The target is an archaeal cold-shock DNA-binding domain-containing protein (CspA).

Target sequence: MPQGTVKWFNRVKGFGFIEKEDGNDVFVHKSDVSGTIDEGDEVEYELGESPDGRACATNVSKVE

Starting nanobody, numbered sequentially along the chain: QVQLVESGGGVVQPGRSLRLSCAASGFISRIILMGWYRQAPGKQRELVASIFIPSGITNYADSVKGRFTISRDNSKNTMYLQMNSLKPEDTAVYYCATDDFYLGKVSEYWGQGTQVTVSS

This is the structural model for those sequences.
Amino acid sequence: MPQGTVKWFNRVKGFGFIEKEDGNDVFVHKSDVSGTIDEGDEVEYELGESPDGRACATNVSKVE
Amino acid sequence: QVQLVESGGGVVQPGRSLRLSCAASGFISRIILMGWYRQAPGKQRELVASIFIPSGITNYADSVKGRFTISRDNSKNTMYLQMNSLKPEDTAVYYCATDDFYLGKVSEYWGQGTQVTVSS
């Protein structure tokens, strides 16, 4: 599974961004996260597409 | 790059309803979150309700859950907040706000605010 670093995550707003290995960012909504994530965490994820057609991160979990 | 204009505030008696509107213009295609916030005198601004635009998932503060409903029209230019069963503690200035995402950065845009006063 691809790995990235949580660049920013706002718990009140329920979304954030993961920096991919290529340096590009992809958003993640809290509904696609198992457990909790914070800025600086390493995560595994899958690339997906949101209902509005934007690329997003899915099946996101912290790498332990 | 996003302009927001709120309307629909006013003075109402407890138990009544109001519907707030927020018209958005400019570069709206980058918006990732649209929301309503409120600030009562002497209090911090708080998120009341939001829509995560990519998926349409809504979120509500516990204090308004079951009473307030956030929605968008099909054109996606206007967001609404239906406020039912209003209480004096709902008295505040209500702001619509958006977050957009561009080039790795999130930007916030805010409306001017609309006053809601609930009193007998």

The structures and binding effects described here, however plausible, are computed and have not been measured.

## Variant 1: R30D/P54E

The binder's Arg30, in CDR1, grazes target Arg54. Its Pro54, in CDR2, rests on target Phe27 and shares a backbone hydrogen bond with Asp52. Is R30D/P54E enhancing, neutral or detrimental?

Result: Strongly detrimental to predicted affinity, so the starting design stays. No reliable binding pose emerges, perhaps because the loop needs proline's rigidity or target Asp52 repels the glutamate.

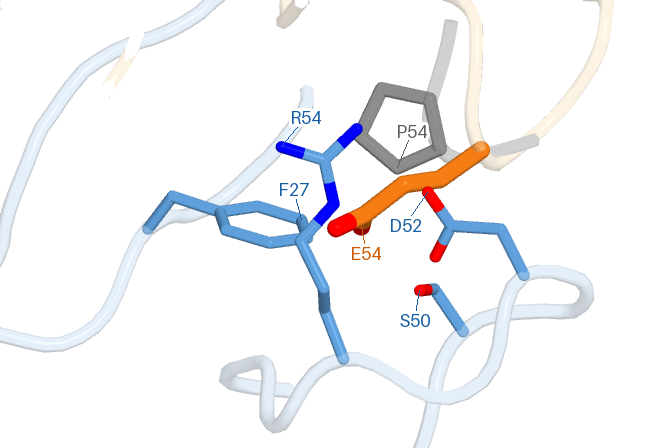
P54E overlaid on the earlier pose near target Phe27 and Asp52, with the old side chain gray, the new one orange and target residues blue. Only one of the repeated predictions is pictured each time, with dashes for its possible hydrogen bonds; the description keeps to bonds found in a majority of the models.

## Variant 2: I32L/S55N

Ile32 in CDR1 touches target Phe15 and Phe27, while Ser55 in CDR2 meets target Pro51. What does I32L/S55N do to affinity?

Result: It raises predicted affinity greatly, making this the best design so far, and both substitutions carry forward. Leu32 additionally reaches target Phe17, Asn55 adds a hydrogen bond to target His29, and the binder's Ser29 gains a backbone hydrogen bond to target Arg54. Fuller aromatic coverage and the new bonds may both help.

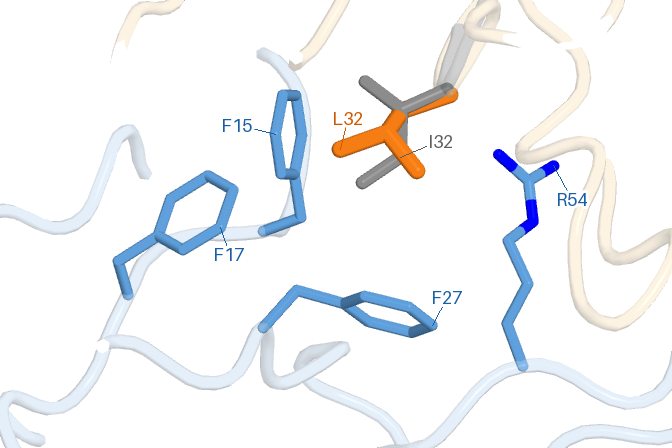
I32L beside target Phe15, Phe17 and Phe27.

## Variant 3: P54A/N55T

Pro54 contacts target Phe27 and Asp52, and Asn55 bonds to target His29. Does P54A/N55T reduce binding?

Result: Yes, predicted binding falls sharply. The binder finds no convincing pose, possibly because alanine loosens the loop and threonine cannot reach the histidine.

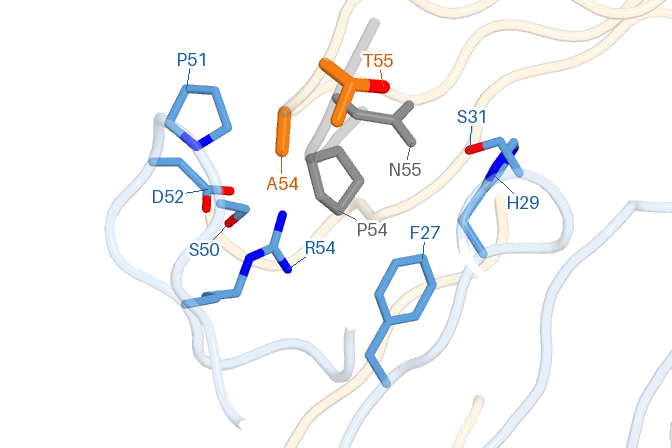
P54A/N55T near target Phe27, His29 and Asp52.

## Variant 4: S29W/D99Y

Ser29 has its backbone bond to target Arg54, and Asp99 in CDR3 forms a salt bridge with target Lys13. Is S29W/D99Y enhancing, neutral or detrimental?

Result: Highly detrimental, by prediction. Trp29 only brushes the arginine, and Tyr99 touches the lysine without pairing with its charge, a likely cost. Framework Asn59 also loses a hydrogen bond to the backbone of target Val12.

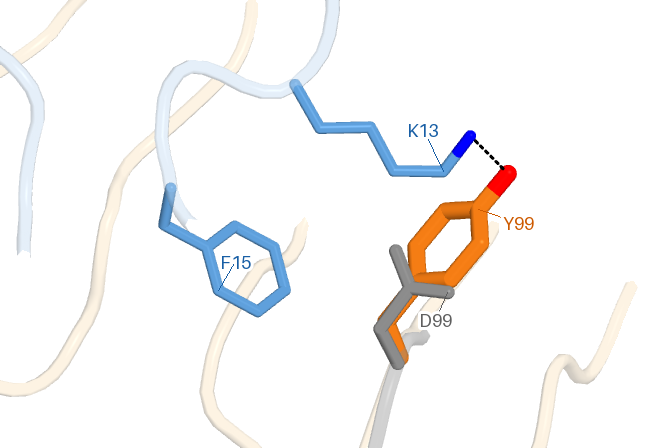
D99Y beside target Lys13 and Phe15.

## Variant 5: S29H/L32W

Ser29 bonds to target Arg54, while Leu32 spans target Phe15, Phe17 and Phe27. What does S29H/L32W do to affinity?

Result: It lowers computed affinity substantially. Trp32 touches all three rings plus the arginine, but His29 has no stable contact and Asn55 loses its hydrogen bond. The bulky tryptophan may nudge the interface out of alignment.

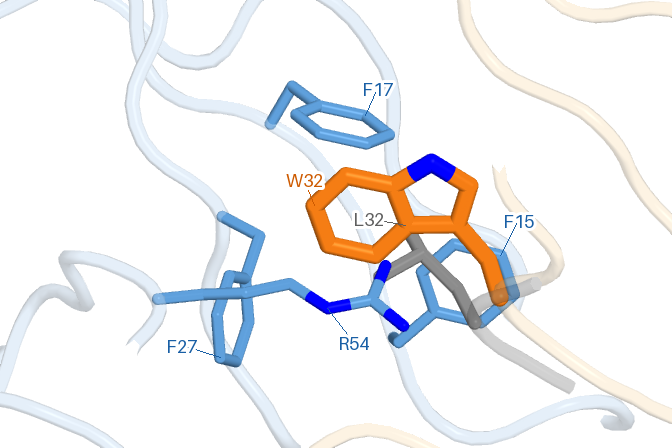
L32W with target Phe15, Phe17, Phe27 and Arg54.

## Variant 6: L32T/N55S

Leu32 covers the target's three phenylalanines, and Asn55 bonds to target His29. Does L32T/N55S reduce binding?

Result: Yes, modelled binding is much weaker. Thr32 hydrogen-bonds to target Arg54 but keeps only Phe15 among the rings, and Ser55 lacks the histidine bond. The new polar contact apparently cannot repay those losses.

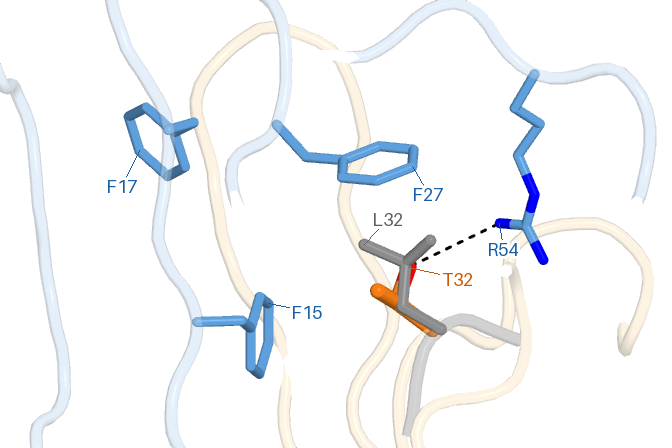
L32T with target Phe15, Phe17, Phe27 and Arg54.

## Variant 7: I53G/N55S

In CDR2, Ile53 skims target Asp52 and Arg54, while Asn55 engages target His29 and Pro51. Is I53G/N55S enhancing, neutral or detrimental?

Result: Very detrimental to expected affinity. Gly53 remains marginal, and Ser55 keeps only the proline contact. The missing hydrogen bond and a floppier loop could both contribute.

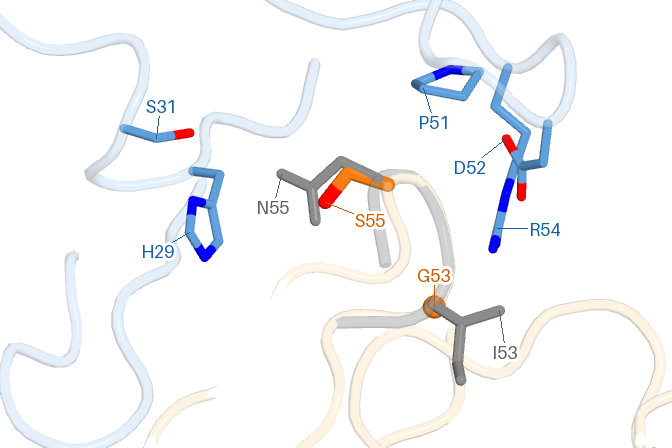
I53G/N55S near target His29, Pro51 and Asp52.

## Variant 8: F52Y/N55Q

Phe52 in CDR2 nestles against target Phe15, Phe27 and His29, the last being Asn55's bonding partner. What does F52Y/N55Q do to affinity?

Result: It lowers predicted affinity steeply. Tyr52 loses target Phe27, and Gln55 bonds to target Ser31 and Asp32 instead of His29. The added hydroxyl and longer amide may fit this snug site poorly.

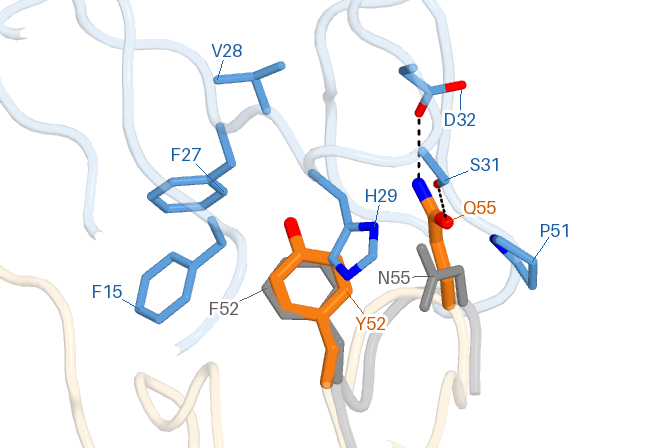
F52Y/N55Q near target Phe27, His29, Ser31 and Asp32.

## Variant 9: L32V/P54A

The binder's Leu32 and Pro54 both lean on target Phe27. Does L32V/P54A reduce binding?

Result: Yes, computed binding drops greatly. There is no dependable pose, and two smaller side chains plausibly leave the aromatic surface poorly covered.

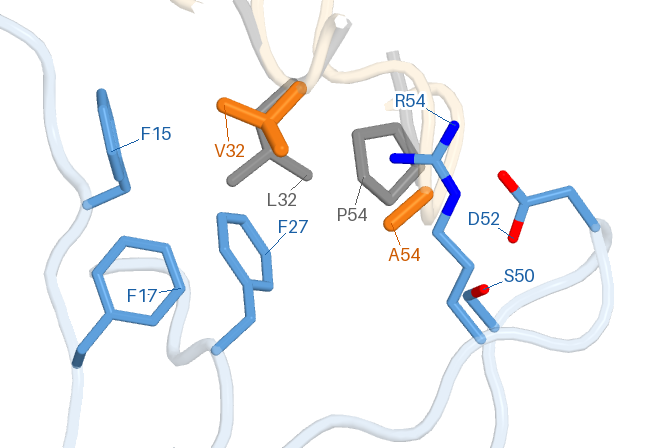
L32V/P54A near target Phe15, Phe17, Phe27 and Asp52.

## Variant 10: P54A/F101Y

Pro54 meets target Phe27 and Asp52, while Phe101 in CDR3 lies against target Phe17 and Asp25. Is P54A/F101Y enhancing, neutral or detrimental?

Result: Severely detrimental in the prediction. As with the earlier replacements of Pro54, the pose is uncertain, which suggests that proline shapes this loop.

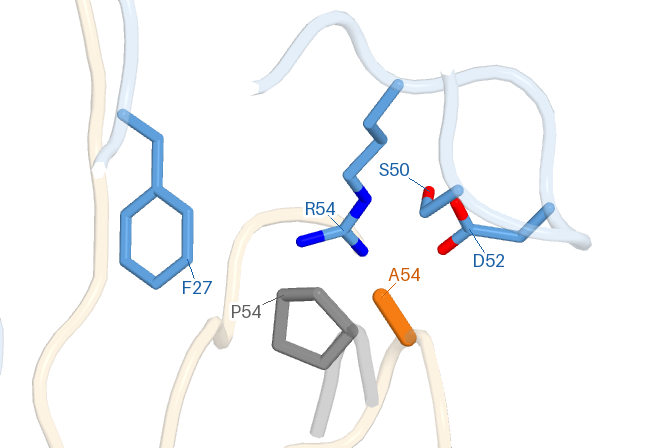
P54A beside target Phe27 and Asp52.

## Variant 11: I31Q/E108K

Ile31 in CDR1 makes a backbone hydrogen bond to target Arg54, and Glu108 in CDR3 forms a salt bridge with target Lys13. What does I31Q/E108K do to affinity?

Result: It lowers modelled affinity sharply. No trustworthy pose remains. The charge reversal is the likelier cause, since it would set lysine against lysine.

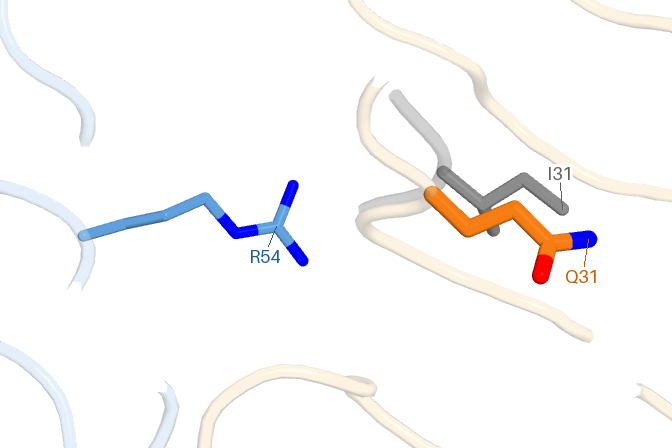
I31Q overlaid on the earlier pose beside target Arg54.

## Variant 12: L32I/F101Y

Leu32 reaches all three target phenylalanines, and Phe101 touches target Phe17 and Asp25. Does L32I/F101Y reduce binding?

Result: Yes, it reduces predicted binding. Ile32 loses target Phe27, and Tyr101 loses target Asp25. Isoleucine branches closer to the backbone than leucine, which may explain why it again covers only two rings.

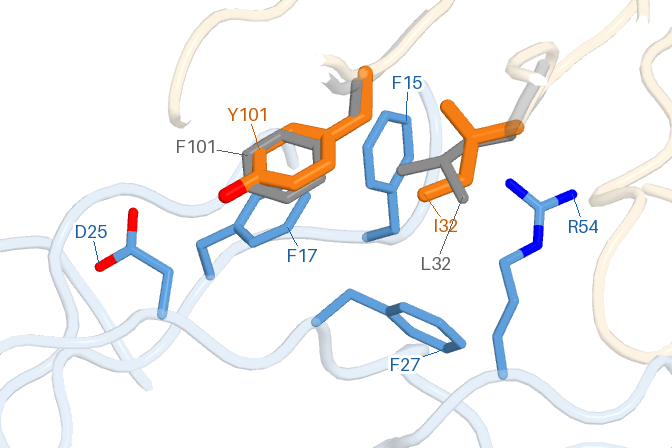
L32I/F101Y near target Phe17, Asp25 and Phe27.

## Variant 13: I31Q/F101Y

Ile31 has a backbone bond to target Arg54, while Phe101 rests on target Phe17 and Asp25. Is I31Q/F101Y enhancing, neutral or detrimental?

Result: Enhancing, by prediction, and both substitutions join the best design so far. Gln31 keeps the backbone bond, and Tyr101 keeps only target Phe17. The binder's Pro54 and Arg30 now sit against target Arg54, while its Ser29 and Asn59 lose their hydrogen bonds. These contacts do not explain the gain, and neither substitution can be credited alone.

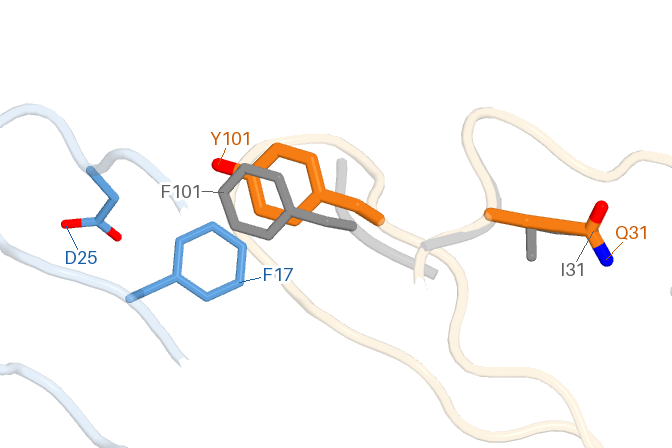
I31Q/F101Y with target Phe17 and Asp25.

## Variant 14: Q31F/L33I

In CDR1, Gln31 bonds to target Arg54, and Leu33 presses against target Lys13 and Phe15. What does Q31F/L33I do to affinity?

Result: It lowers expected affinity greatly. Both positions keep their contacts, although the binder's Arg30 and Pro54 ease away from target Arg54. The contacts leave so large a drop unexplained.

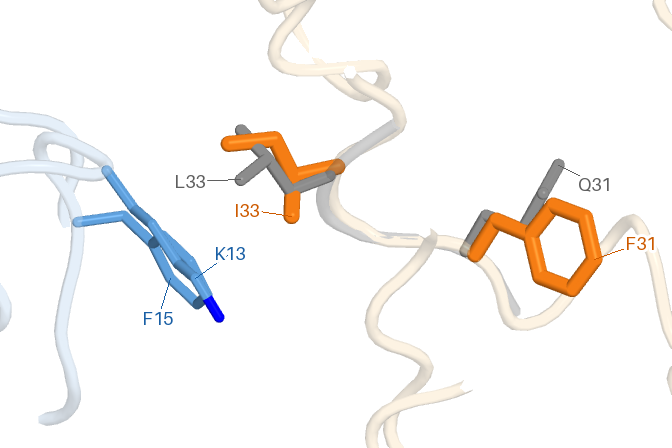
Q31F/L33I with target Lys13 and Phe15.

## Variant 15: F52N/V106M

Phe52 contacts target Phe15, Phe27 and His29, and Val106 in CDR3 sits on target Trp8 and Phe17. Does F52N/V106M reduce binding?

Result: Yes, predicted binding is far weaker. The binder cannot be placed reliably. Losing a central aromatic ring probably hurts, though the longer methionine could too.

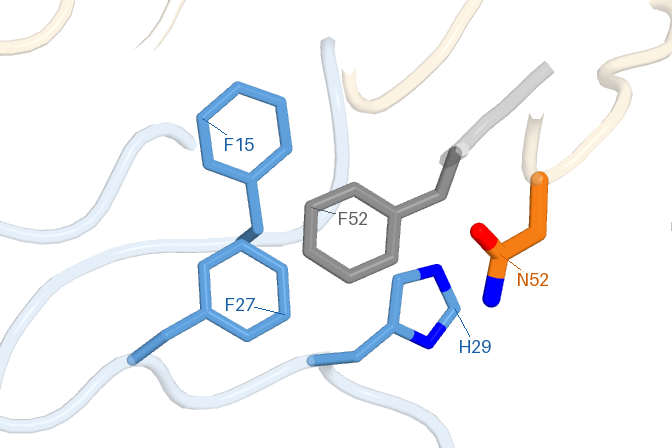
F52N beside target Phe15, Phe27 and His29.

## Variant 16: F52Q/D99A

Phe52 lies on the target's aromatic surface, and Asp99 pairs with target Lys13. Is F52Q/D99A enhancing, neutral or detrimental?

Result: Strongly detrimental to computed affinity. No clear pose emerges, presumably because ring packing and a salt bridge are removed together.

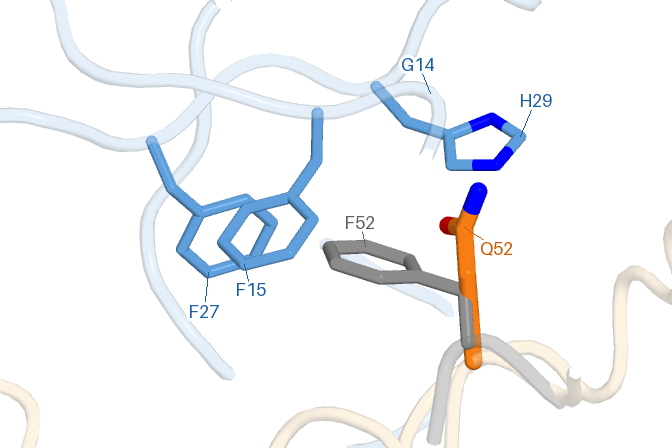
F52Q overlaid on the earlier pose near target Phe15, Phe27 and His29.

## Variant 17: L33I/Y102R

Leu33 touches target Lys13 and Phe15, whereas Tyr102 in CDR3 has no lasting target contact. What does L33I/Y102R do to affinity?

Result: It lowers predicted affinity substantially. Ile33 keeps both partners and Arg102 finds none, but the binder's Leu32 loses target Phe27. Both variants with Ile33 fare badly, hinting that side-chain shape matters here.

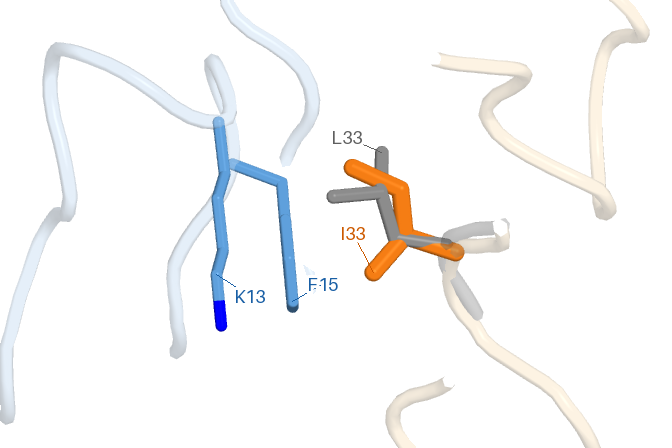
L33I beside target Lys13 and Phe15.

## Variant 18: N55S/Y101V

Asn55 bonds to target His29, and Tyr101 leans on target Phe17. Does N55S/Y101V reduce binding?

Result: Yes, it reduces modelled binding. Ser55 retains target Pro51 but loses the hydrogen bond, and Val101 merely grazes target Arg54. Both side chains seem too short for the former contacts.

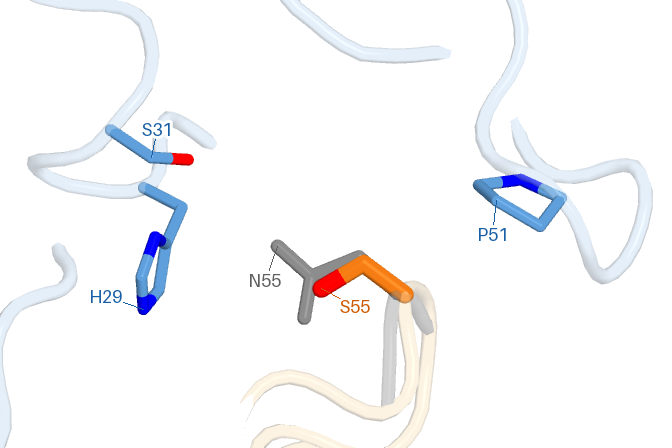
N55S beside target His29, Ser31 and Pro51.

## Variant 19: R30Y/L32I

Arg30 lies against target Arg54 despite their like charges, and Leu32 spans the target's three phenylalanines. Is R30Y/L32I enhancing, neutral or detrimental?

Result: Highly detrimental to predicted affinity. Without a reliable pose the cause is unclear, though isoleucine's poorer coverage of the rings may contribute.

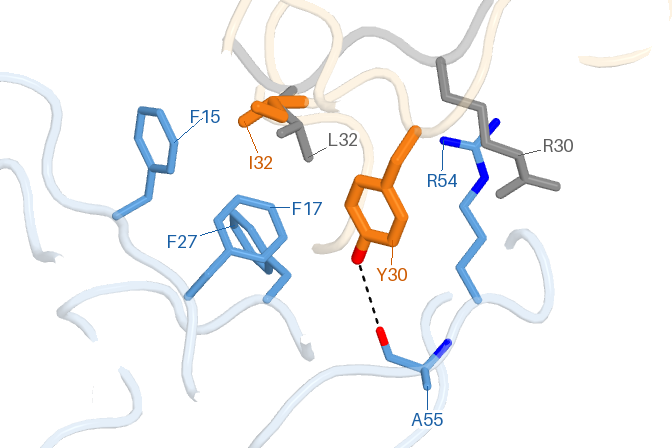
R30Y/L32I near target Phe15, Phe17, Phe27 and Arg54.

## What this target wants

The best design overall is variant 13, which carries I31Q/I32L/S55N/F101Y and is predicted to bind far better than the starting nanobody, with a confidently modelled interface.

Final sequence: QVQLVESGGGVVQPGRSLRLSCAASGFISRQLLMGWYRQAPGKQRELVASIFIPNGITNYADSVKGRFTISRDNSKNTMYLQMNSLKPEDTAVYYCATDDYYLGKVSEYWGQGTQVTVSS

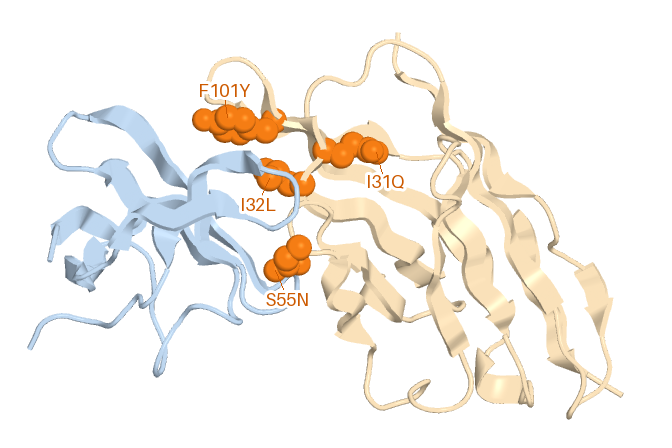
The final complex, with the target pale blue, the binder pale orange and side chains that differ from the start as orange spheres.

The predictions favor well-fitted hydrophobic cover for target Phe15, Phe17 and Phe27. The binder supplies it with leucines at 32 and 33, phenylalanine at 52, proline at 54, an aromatic ring at 101 and valine at 106, which also meets target Trp8.

Around that core, they favor asparagine at 55 to bond with target His29, and acidic residues at 99 and 108 to pair with target Lys13. Position 31 holds target Arg54 through a backbone bond, and glutamine there does well alongside Tyr101.

Because substitutions come in pairs, each individual preference is an inference. Still, the predictions argue against replacing the binder's Pro54 or Phe52, changing the size or branching of Leu32, putting isoleucine at 33, shortening or lengthening Asn55, and removing either negative charge beside target Lys13.